Researcher: Which surface does the binder cover? The target is a DUF4625 domain-containing protein from Flavobacteriales, and the binder is a 65-residue minibinder.

Target sequence: MKKLFFFTLIISLTIQSCSNDDSSEKDTTKPEINLTIADAFPTSCSSISKGSTIPFKALFTDNQELGAYSINIHNNFDHHSHDTEVDACNLDAIKDAVNPWILTLTYSIPENTKEFISEQQILVPTDIDTGDYHFMIQLTDAEGWATMKGINIKITE

Starting binder: QEEEEEEVRRILRMLRQFLEEGYDPYDIMFFLRFLIRYMLRRKSRRLRRIAITIVIEAFYEYLED

Predicted starting complex, target first:
């Protein structure tokens, strides 16, 4: 089946729900990831050396209660970013992975928290492939709504 | 049952929003792991299996050119 069929199936399912995509009873409760605060890191197109430490920092908010969050880092050597983004970052040439870094870290947020600044020190291994990576942040509230942000980063020597 | 239907609708809405924002299904896969492991961990085994089935079917159809 083609990619067009996939999108049509998804759209048909959402049309069968008797609401538009922004009008559920609780649409206003989706949590937010704020990367504009002072010292937020990573920033788009950050270069990060092997063996260094990523000083992750971001602000999470929800109008009711935050739940948990996850950091995922994985290689993007085949440039699997969405087609509508002209490369905002200077991506390396496409290559095969030899020993890519794939990391998932998950954290709880204290109960009854509406605003939370996450700071995490993430050690970059020394024996991984350099190149283009996605730094993914996933955040959920206590009601089960979620948001995600992906950041293009580059791991260097 | 009614709660389960609302959860399925919520999952489909989030998937639609991520696809409209242009995330590749590979990136969405990591979100879906987070969804199943943490967002649905206190929900019924049936709901978690439905969520996994939805994910697998969406990825299979995306991979078909």
């Amino acid at each position: 089946m083609k990619k067009l069929f996939f999108f049509t199936l998804i759209i048909s399912l959402t049309i069968q729900s008797c609401s538009n995509d922004d009008s559920s009873e609780k649409d206003t409760t989706k949590p937010e990831i704020n990367l504009t605060i002072a010292d937020a890191f990573p920033t788009s197109c950050s270069s990060i050396s092997k063996g260094s430490t990523i000083p992750f920092k971001a602000l999470f908010t929800d109008n009711q209660e935050l739940g948990a969050y996850s950091i995922n880092i994985h290689n993007n050597f085949d440039h699997h970013s969405h087609d509508t983004e002209v490369d905002a970052c200077n991506l390396d040439a496409i290559k095969d992975a030899v020993n890519p870094w794939i990391l998932t870290l998950t954290y709880s947020i204290p109960e009854n928290t509406k605003e939370f600044i996450s700071e995490q020190q993430i050690l970059v291994p020394t024996d991984i492939d350099t190149g283009d990576y996605h730094f993914m942040i996933q955040l959920t509230d206590a009601e089960g709504w979620a948001t995600m942000k992906g950041i293009n980063i580059k791991i260097t020597e | 049952q009614e709660e389960e239907e609302e959860e399925v609708r919520r999952i489909l809405r989030m998937l639609r929003q991520f696809l409209e924002e242009g995330y590749d299904p590979y990136d969405i896969m990591f979100f879906l792991r987070f969804l199943i492991r943490y967002m649905l961990r206190r929900k019924s085994r049936r709901l978690r299996r439905i969520a996994i089935t939805i994910v697998i079917e969406a990825f299979y159809e995306y991979l078909e050119d």

Modeller: It covers a face of strands and the neighbouring loops. The binder's second helix lays Phe31 against the target's Gln138, Ala146 and Met148, and Phe34 across Ala68, Tyr69, Ser70, Thr106 and Gln138 to Thr140. Nearby, binder Asp27 hydrogen-bonds to the target's His74, His80 and His134, while the first helix leans on target Trp145. All structures and binding effects here are computational predictions, with no experimental measurements behind them.

Researcher: The first step pairs E20G with Y62D. What happens?

Modeller: The modelled interaction gets much weaker. Neither Glu20 in the first helix nor Tyr62 in the third holds a lasting contact with the target, yet the variant cannot be placed reliably. Glycine and aspartate both favor helices poorly, so the cost may lie in the binder's own fold.

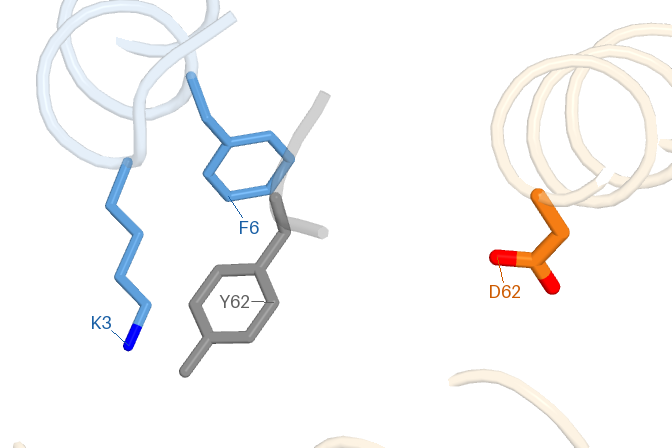
Y62D overlaid on the earlier pose near target Lys3 and Phe6, with the old side chain gray, the new one orange and target residues blue. Dashes in these pictures mark polar contacts in a single prediction; only those that persist from model to model count as bonds in the text.

Researcher: What about L12Q?

Modeller: That design is less likely to bind, by the model. Leu12, in the first helix, only grazes target Thr14, and with glutamine the pose becomes uncertain. So faint a contact explains little; perhaps the leucine helps hold the binder's helices together.

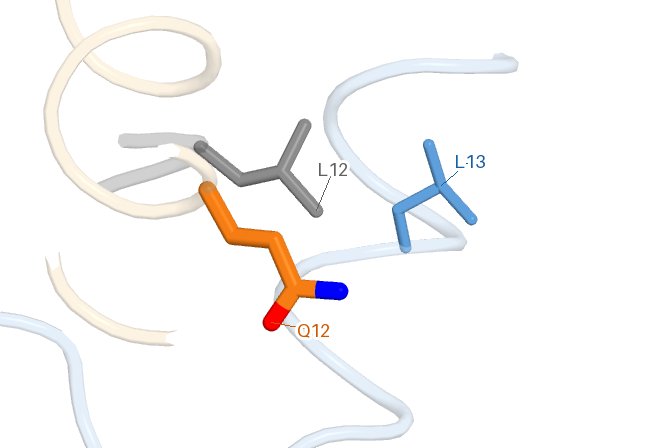
L12Q overlaid on the earlier pose, beside target Leu13.

Researcher: And Q17D together with F34L?

Modeller: They make the modelled interaction far weaker, with no dependable pose. Binder Gln17 merely brushes target Lys30, whereas Phe34 spreads its ring over the strands around Ser70 and Gln138. Leucine is still hydrophobic but offers less flat surface. That is the likelier cause, though the aspartate could also unsettle the first helix.

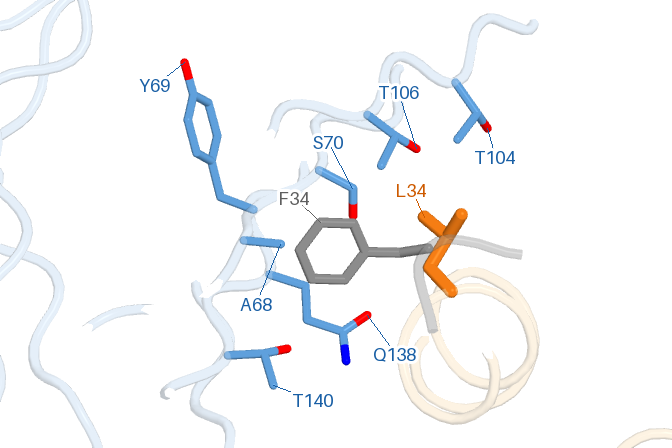
F34L among target Ala68, Tyr69, Ser70, Thr106, Gln138 and Thr140.

Researcher: How do L19M and G22M fare?

Modeller: By the model, the pair is much less likely to bind. Leu19 has no persistent target contact, but Gly22, in the loop after the first helix, hydrogen-bonds through its backbone to target His82. The variant has no trustworthy placement. Glycine allows turns that other residues strain to make, so methionine may distort this loop.

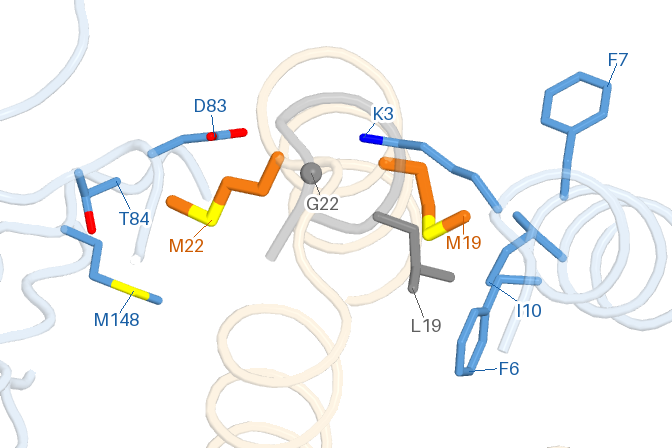
L19M and G22M, with target Phe6, Phe7, Ile10, Asp83 and Met148.

Researcher: Suppose the only edit is L19F.

Modeller: The modelled interaction stays about the same. Neither leucine nor phenylalanine engages the target consistently from this spot in the first helix. Its tolerance of another hydrophobic residue points toward G22M as the trouble in the previous step, without proving it. The starting design remains the current lead.

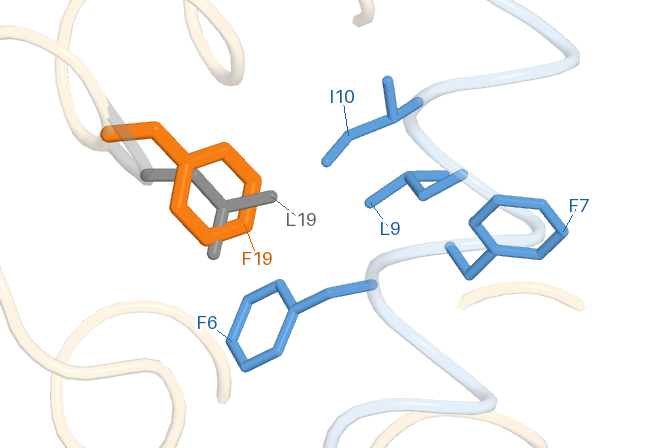
L19F near target Phe6, Phe7, Leu9 and Ile10.

Researcher: What comes of Y23W with D27Q?

Modeller: A much weaker modelled interaction, and no settled pose. In the starting design, loop residue Tyr23 rests against target Met136 and Met148 and hydrogen-bonds to the backbone of Met148 and Gly150, while Asp27 bonds to the histidines. Tryptophan may be too bulky, and glutamine is longer than aspartate and uncharged. Either could be responsible.

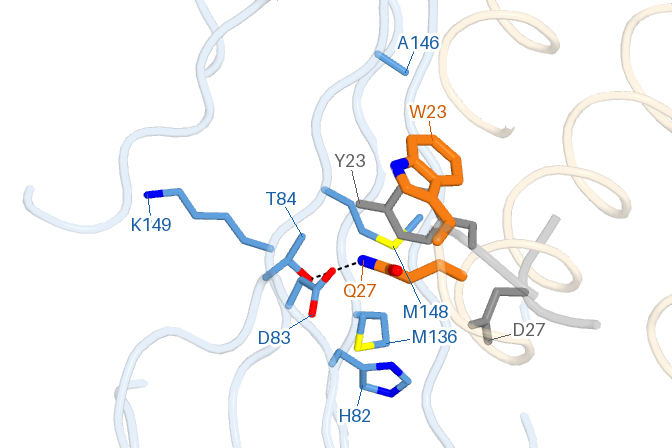
Y23W and D27Q, with target His82, Asp83, Met136, Met148 and Lys149.

Researcher: What does G22N do by itself?

Modeller: It leaves the binder far less likely to bind, by the model. Glycine's backbone bond to target His82 gives way to an uncertain pose. Asparagine can often replace glycine in a turn, so this result, alongside the methionine variant, suggests the loop needs glycine's flexibility or has no room for a side chain.

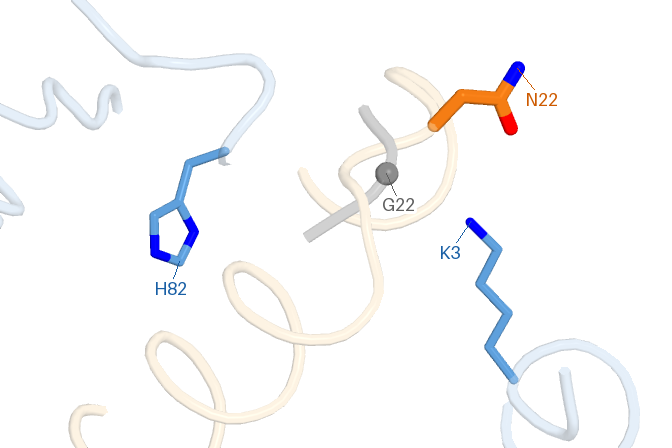
G22N with target Lys3 and His82.

Researcher: Next is F30N, in the second helix.

Modeller: The modelled interaction gets much stronger, and this becomes the current lead. Phe30 lies against target Asn72 and His74, whereas asparagine only skims Asn72 and Gln138. The binder shifts: its Asp24 gains a hydrogen bond to target His80, its Tyr38 reaches Ala142 and its Leu47 reaches Glu143. Binder Tyr26 and Asp27 let go of His80. I infer that a compact polar residue suits this polar patch and lets the helix seat better than the ring does.

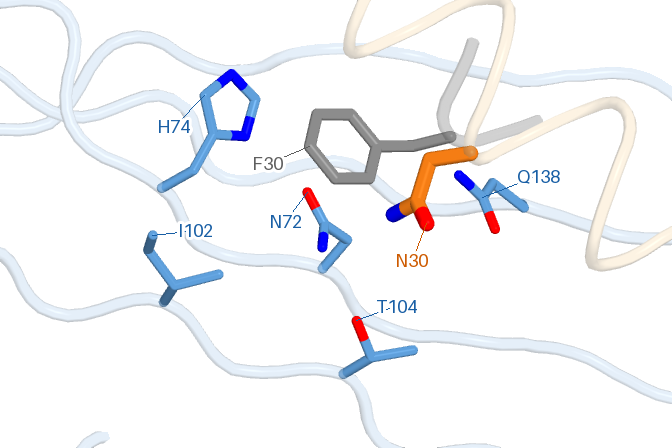
F30N with target Asn72, His74, Ile102, Thr104 and Gln138.

Researcher: From that design, what about E21N and N30R?

Modeller: The model makes this variant much less likely to bind. Binder position 21 loses its faint touch on target His82. Arg30 lies along target His74 and hydrogen-bonds to it, but the pose moves, costing the Asp24 bond to target His80, the Tyr26 contact with His74 and the Phe34 contact with Thr106. The long arginine may displace its neighbours, although E21N could contribute.

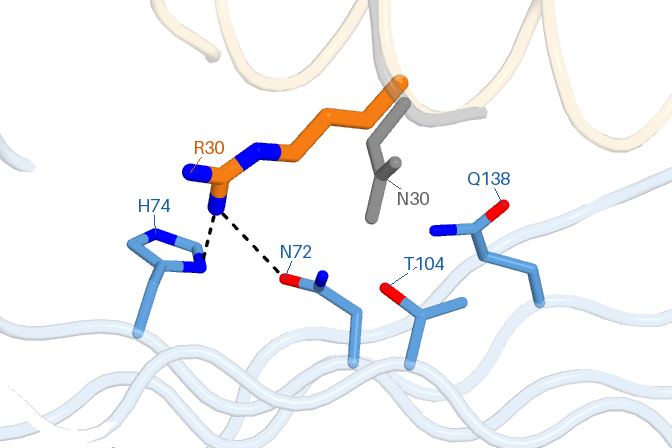
N30R with target Asn72, His74, Thr104 and Gln138.

Researcher: How does the current lead take D27S?

Modeller: Its modelled interaction weakens sharply. Asp27 hydrogen-bonds to target His74 and His134 and sits against Met136; with serine, no reliable pose emerges. This edit stands alone, so the position clearly matters to the prediction. Serine is shorter and neutral, and probably cannot bridge the histidines as a carboxylate does.

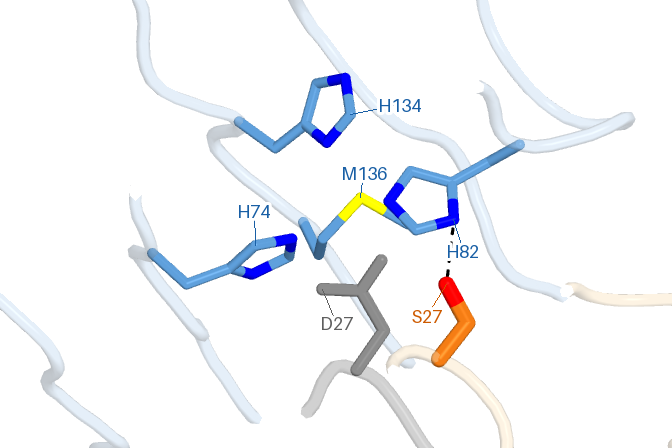
D27S with target His74, His82, His134 and Met136.

Researcher: And D24Q, in the loop just before that helix?

Modeller: Binding becomes less likely, by the model. Glutamine still touches target His80 but lacks aspartate's hydrogen bond to it. In the shifted pose, binder Tyr38 bonds to the backbone of target Asp141 and binder Met39 meets Gly144, evidently without making up the loss. The shorter, charged side chain seems a better partner for His80.

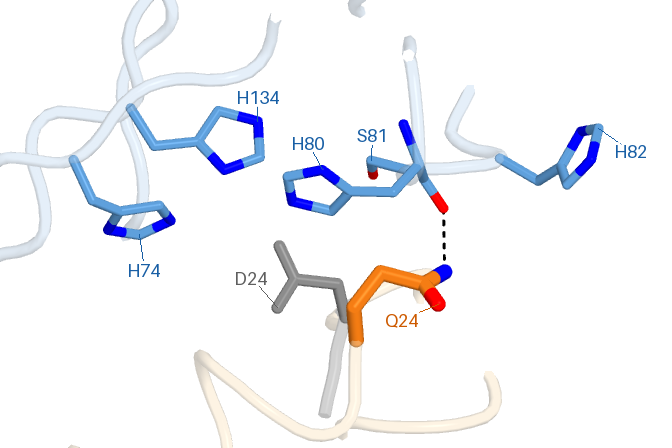
D24Q with target His74, His80, Ser81, His82 and His134.

Researcher: What if E3P is combined with N30G?

Modeller: The modelled interaction is far weaker. Position 3 stays clear of lasting target contact, and Gly30 keeps only a light touch on target Gln138. As the binder moves, Asp24 no longer rests on target His80, and Phe34 loses Ala68 and Thr106. Both new residues can destabilize helices, so the blame cannot be divided, but nothing here suggests that smaller is always better at position 30.

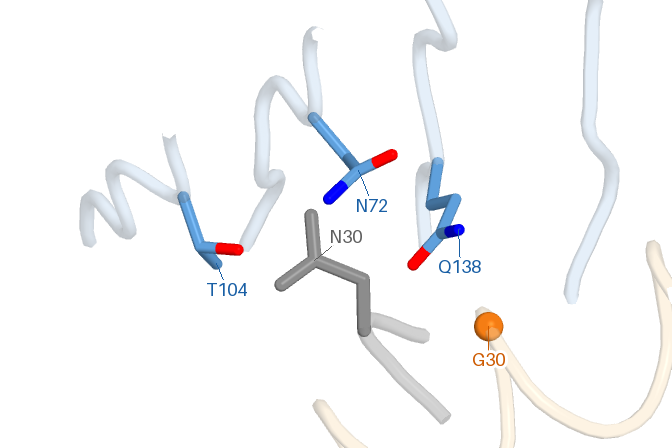
N30G with target Asn72, Thr104 and Gln138.

Researcher: Now take F18V with D27V.

Modeller: That pair is far less likely to bind, by the model, and its placement is uncertain. Phe18 in the first helix touches target Met148, which valine may be too short to reach. Val27 has no side-chain group that can hydrogen-bond to the histidines. The loss fits the glutamine and serine variants at 27, but leaves the role of Phe18 unresolved.

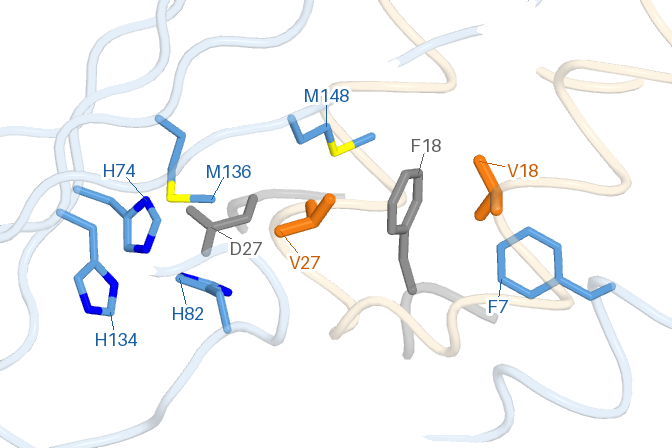
F18V and D27V, with target Phe7, His74, His134, Met136 and Met148.

Researcher: Does E6M change anything?

Modeller: The modelled interaction is essentially unchanged. The pose shifts, but neither glutamate nor methionine at this early point in the first helix keeps hold of the target. The edit is not carried forward.

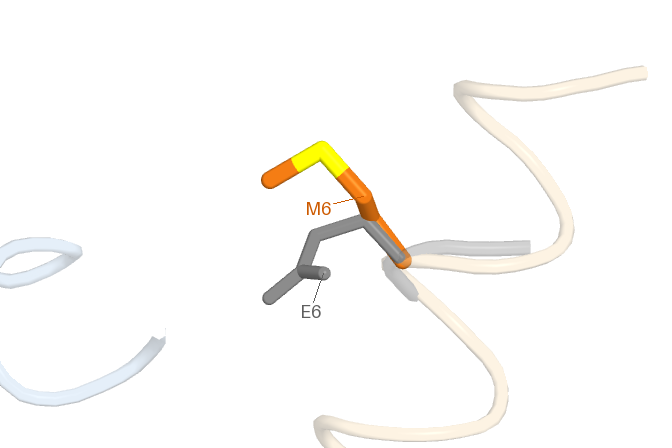
E6M with the old binder overlaid on the new pose and no target residue close enough to draw.

Researcher: What about E2Q?

Modeller: It is about as likely to bind as the current lead, by the model. Position 2 forms no regular target contact, charged or neutral. A shift brings binder Tyr23 against target Lys149 with no evident benefit, and Glu2 stays.

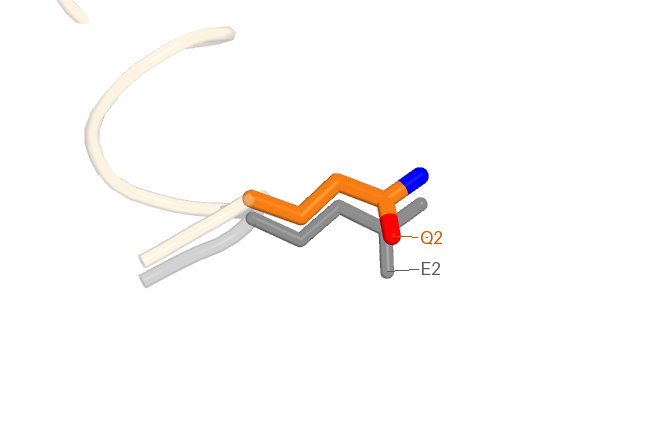
E2Q with the old binder overlaid on the new pose and no target residue within drawing range.

Researcher: And M14Q paired with Y23F?

Modeller: The modelled interaction gets stronger, and both edits join the current lead. Met14, in the first helix, hardly reaches target Ala146, whereas glutamine's amide hydrogen-bonds to that residue's backbone. Phe23 keeps tyrosine's contacts with target Met136 and Met148 and gives up His82. The hydroxyl appears dispensable, since Tyr23's starting hydrogen bonds are already absent in the F30N design. The new bond is a plausible source of the gain, but neither edit appears alone.

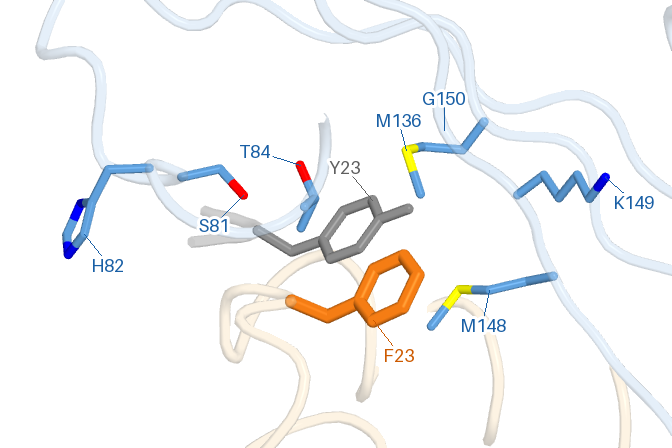
Y23F with target Ser81, His82, Met136, Met148, Lys149 and Gly150.

Researcher: What follows from F31W and Y38F?

Modeller: By the model, the design becomes much less likely to bind. Trp31 keeps target Ala146 and Met148 but trades Thr147 for Gln138. Phe38 keeps tyrosine's contacts with target Gly67, Ala68, Thr140 and Ala142, and adds Asp141. The pose shifts, and binder Leu35 loses target Ala146. The larger ring at 31 may prop up the second helix, though these modest contact changes do not fully explain the drop.

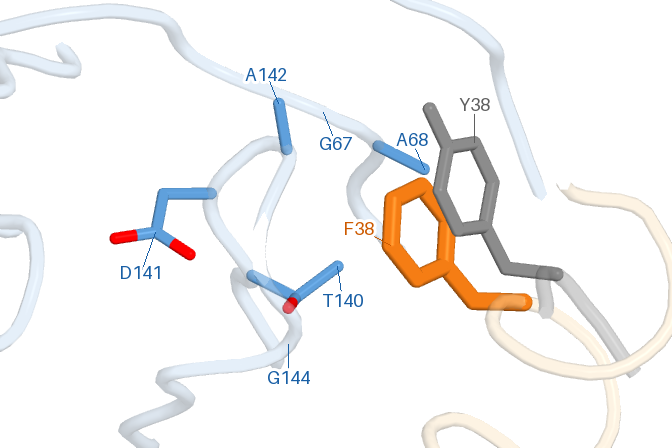
Y38F with target Gly67, Ala68, Thr140, Asp141, Ala142 and Gly144.

Researcher: Which design comes out best overall?

Modeller: The one carrying M14Q, Y23F and F30N. Its predicted interface is confident, and by the model it is far more likely to bind than the starting design.

Final binder: QEEEEEEVRRILRQLRQFLEEGFDPYDIMNFLRFLIRYMLRRKSRRLRRIAITIVIEAFYEYLED

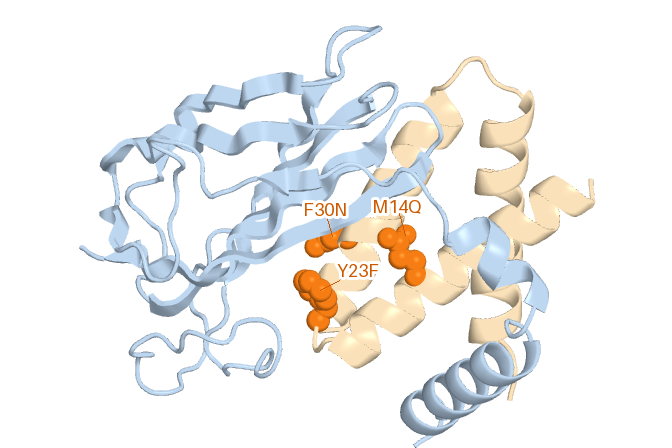
The whole final complex, with the target pale blue, the binder pale orange and side chains that differ from the start as orange spheres.

Researcher: So what does this target want from a binder?

Modeller: The predictions favor a helix with hydrophobic side chains lying across the strands: Phe31 on target Ala146 to Met148, Phe34 around Ser70 and Gln138, Leu35 by Gly144, and Tyr38 by Ala68 and Thr140. Binder Phe18 and Phe23 cover target Met148, and Gln14 bonds to the Ala146 backbone. Resizing the rings at 18, 23, 31 or 34 looks risky, although that evidence comes only from paired edits. At the edge, binder Arg46 forms a salt bridge with target Glu143.

The clearest preferences, each backed by a single edit, lie around the histidines. The predictions favor aspartate at binder positions 24 and 27, facing target His80 and His74, glycine at 22, and compact, polar asparagine at 30. They argue against neutral replacements for those aspartates, a side chain at 22, a bulky residue at 30, and a polar substitute for Leu12. Helix-breaking residues may also be costly, even away from the target.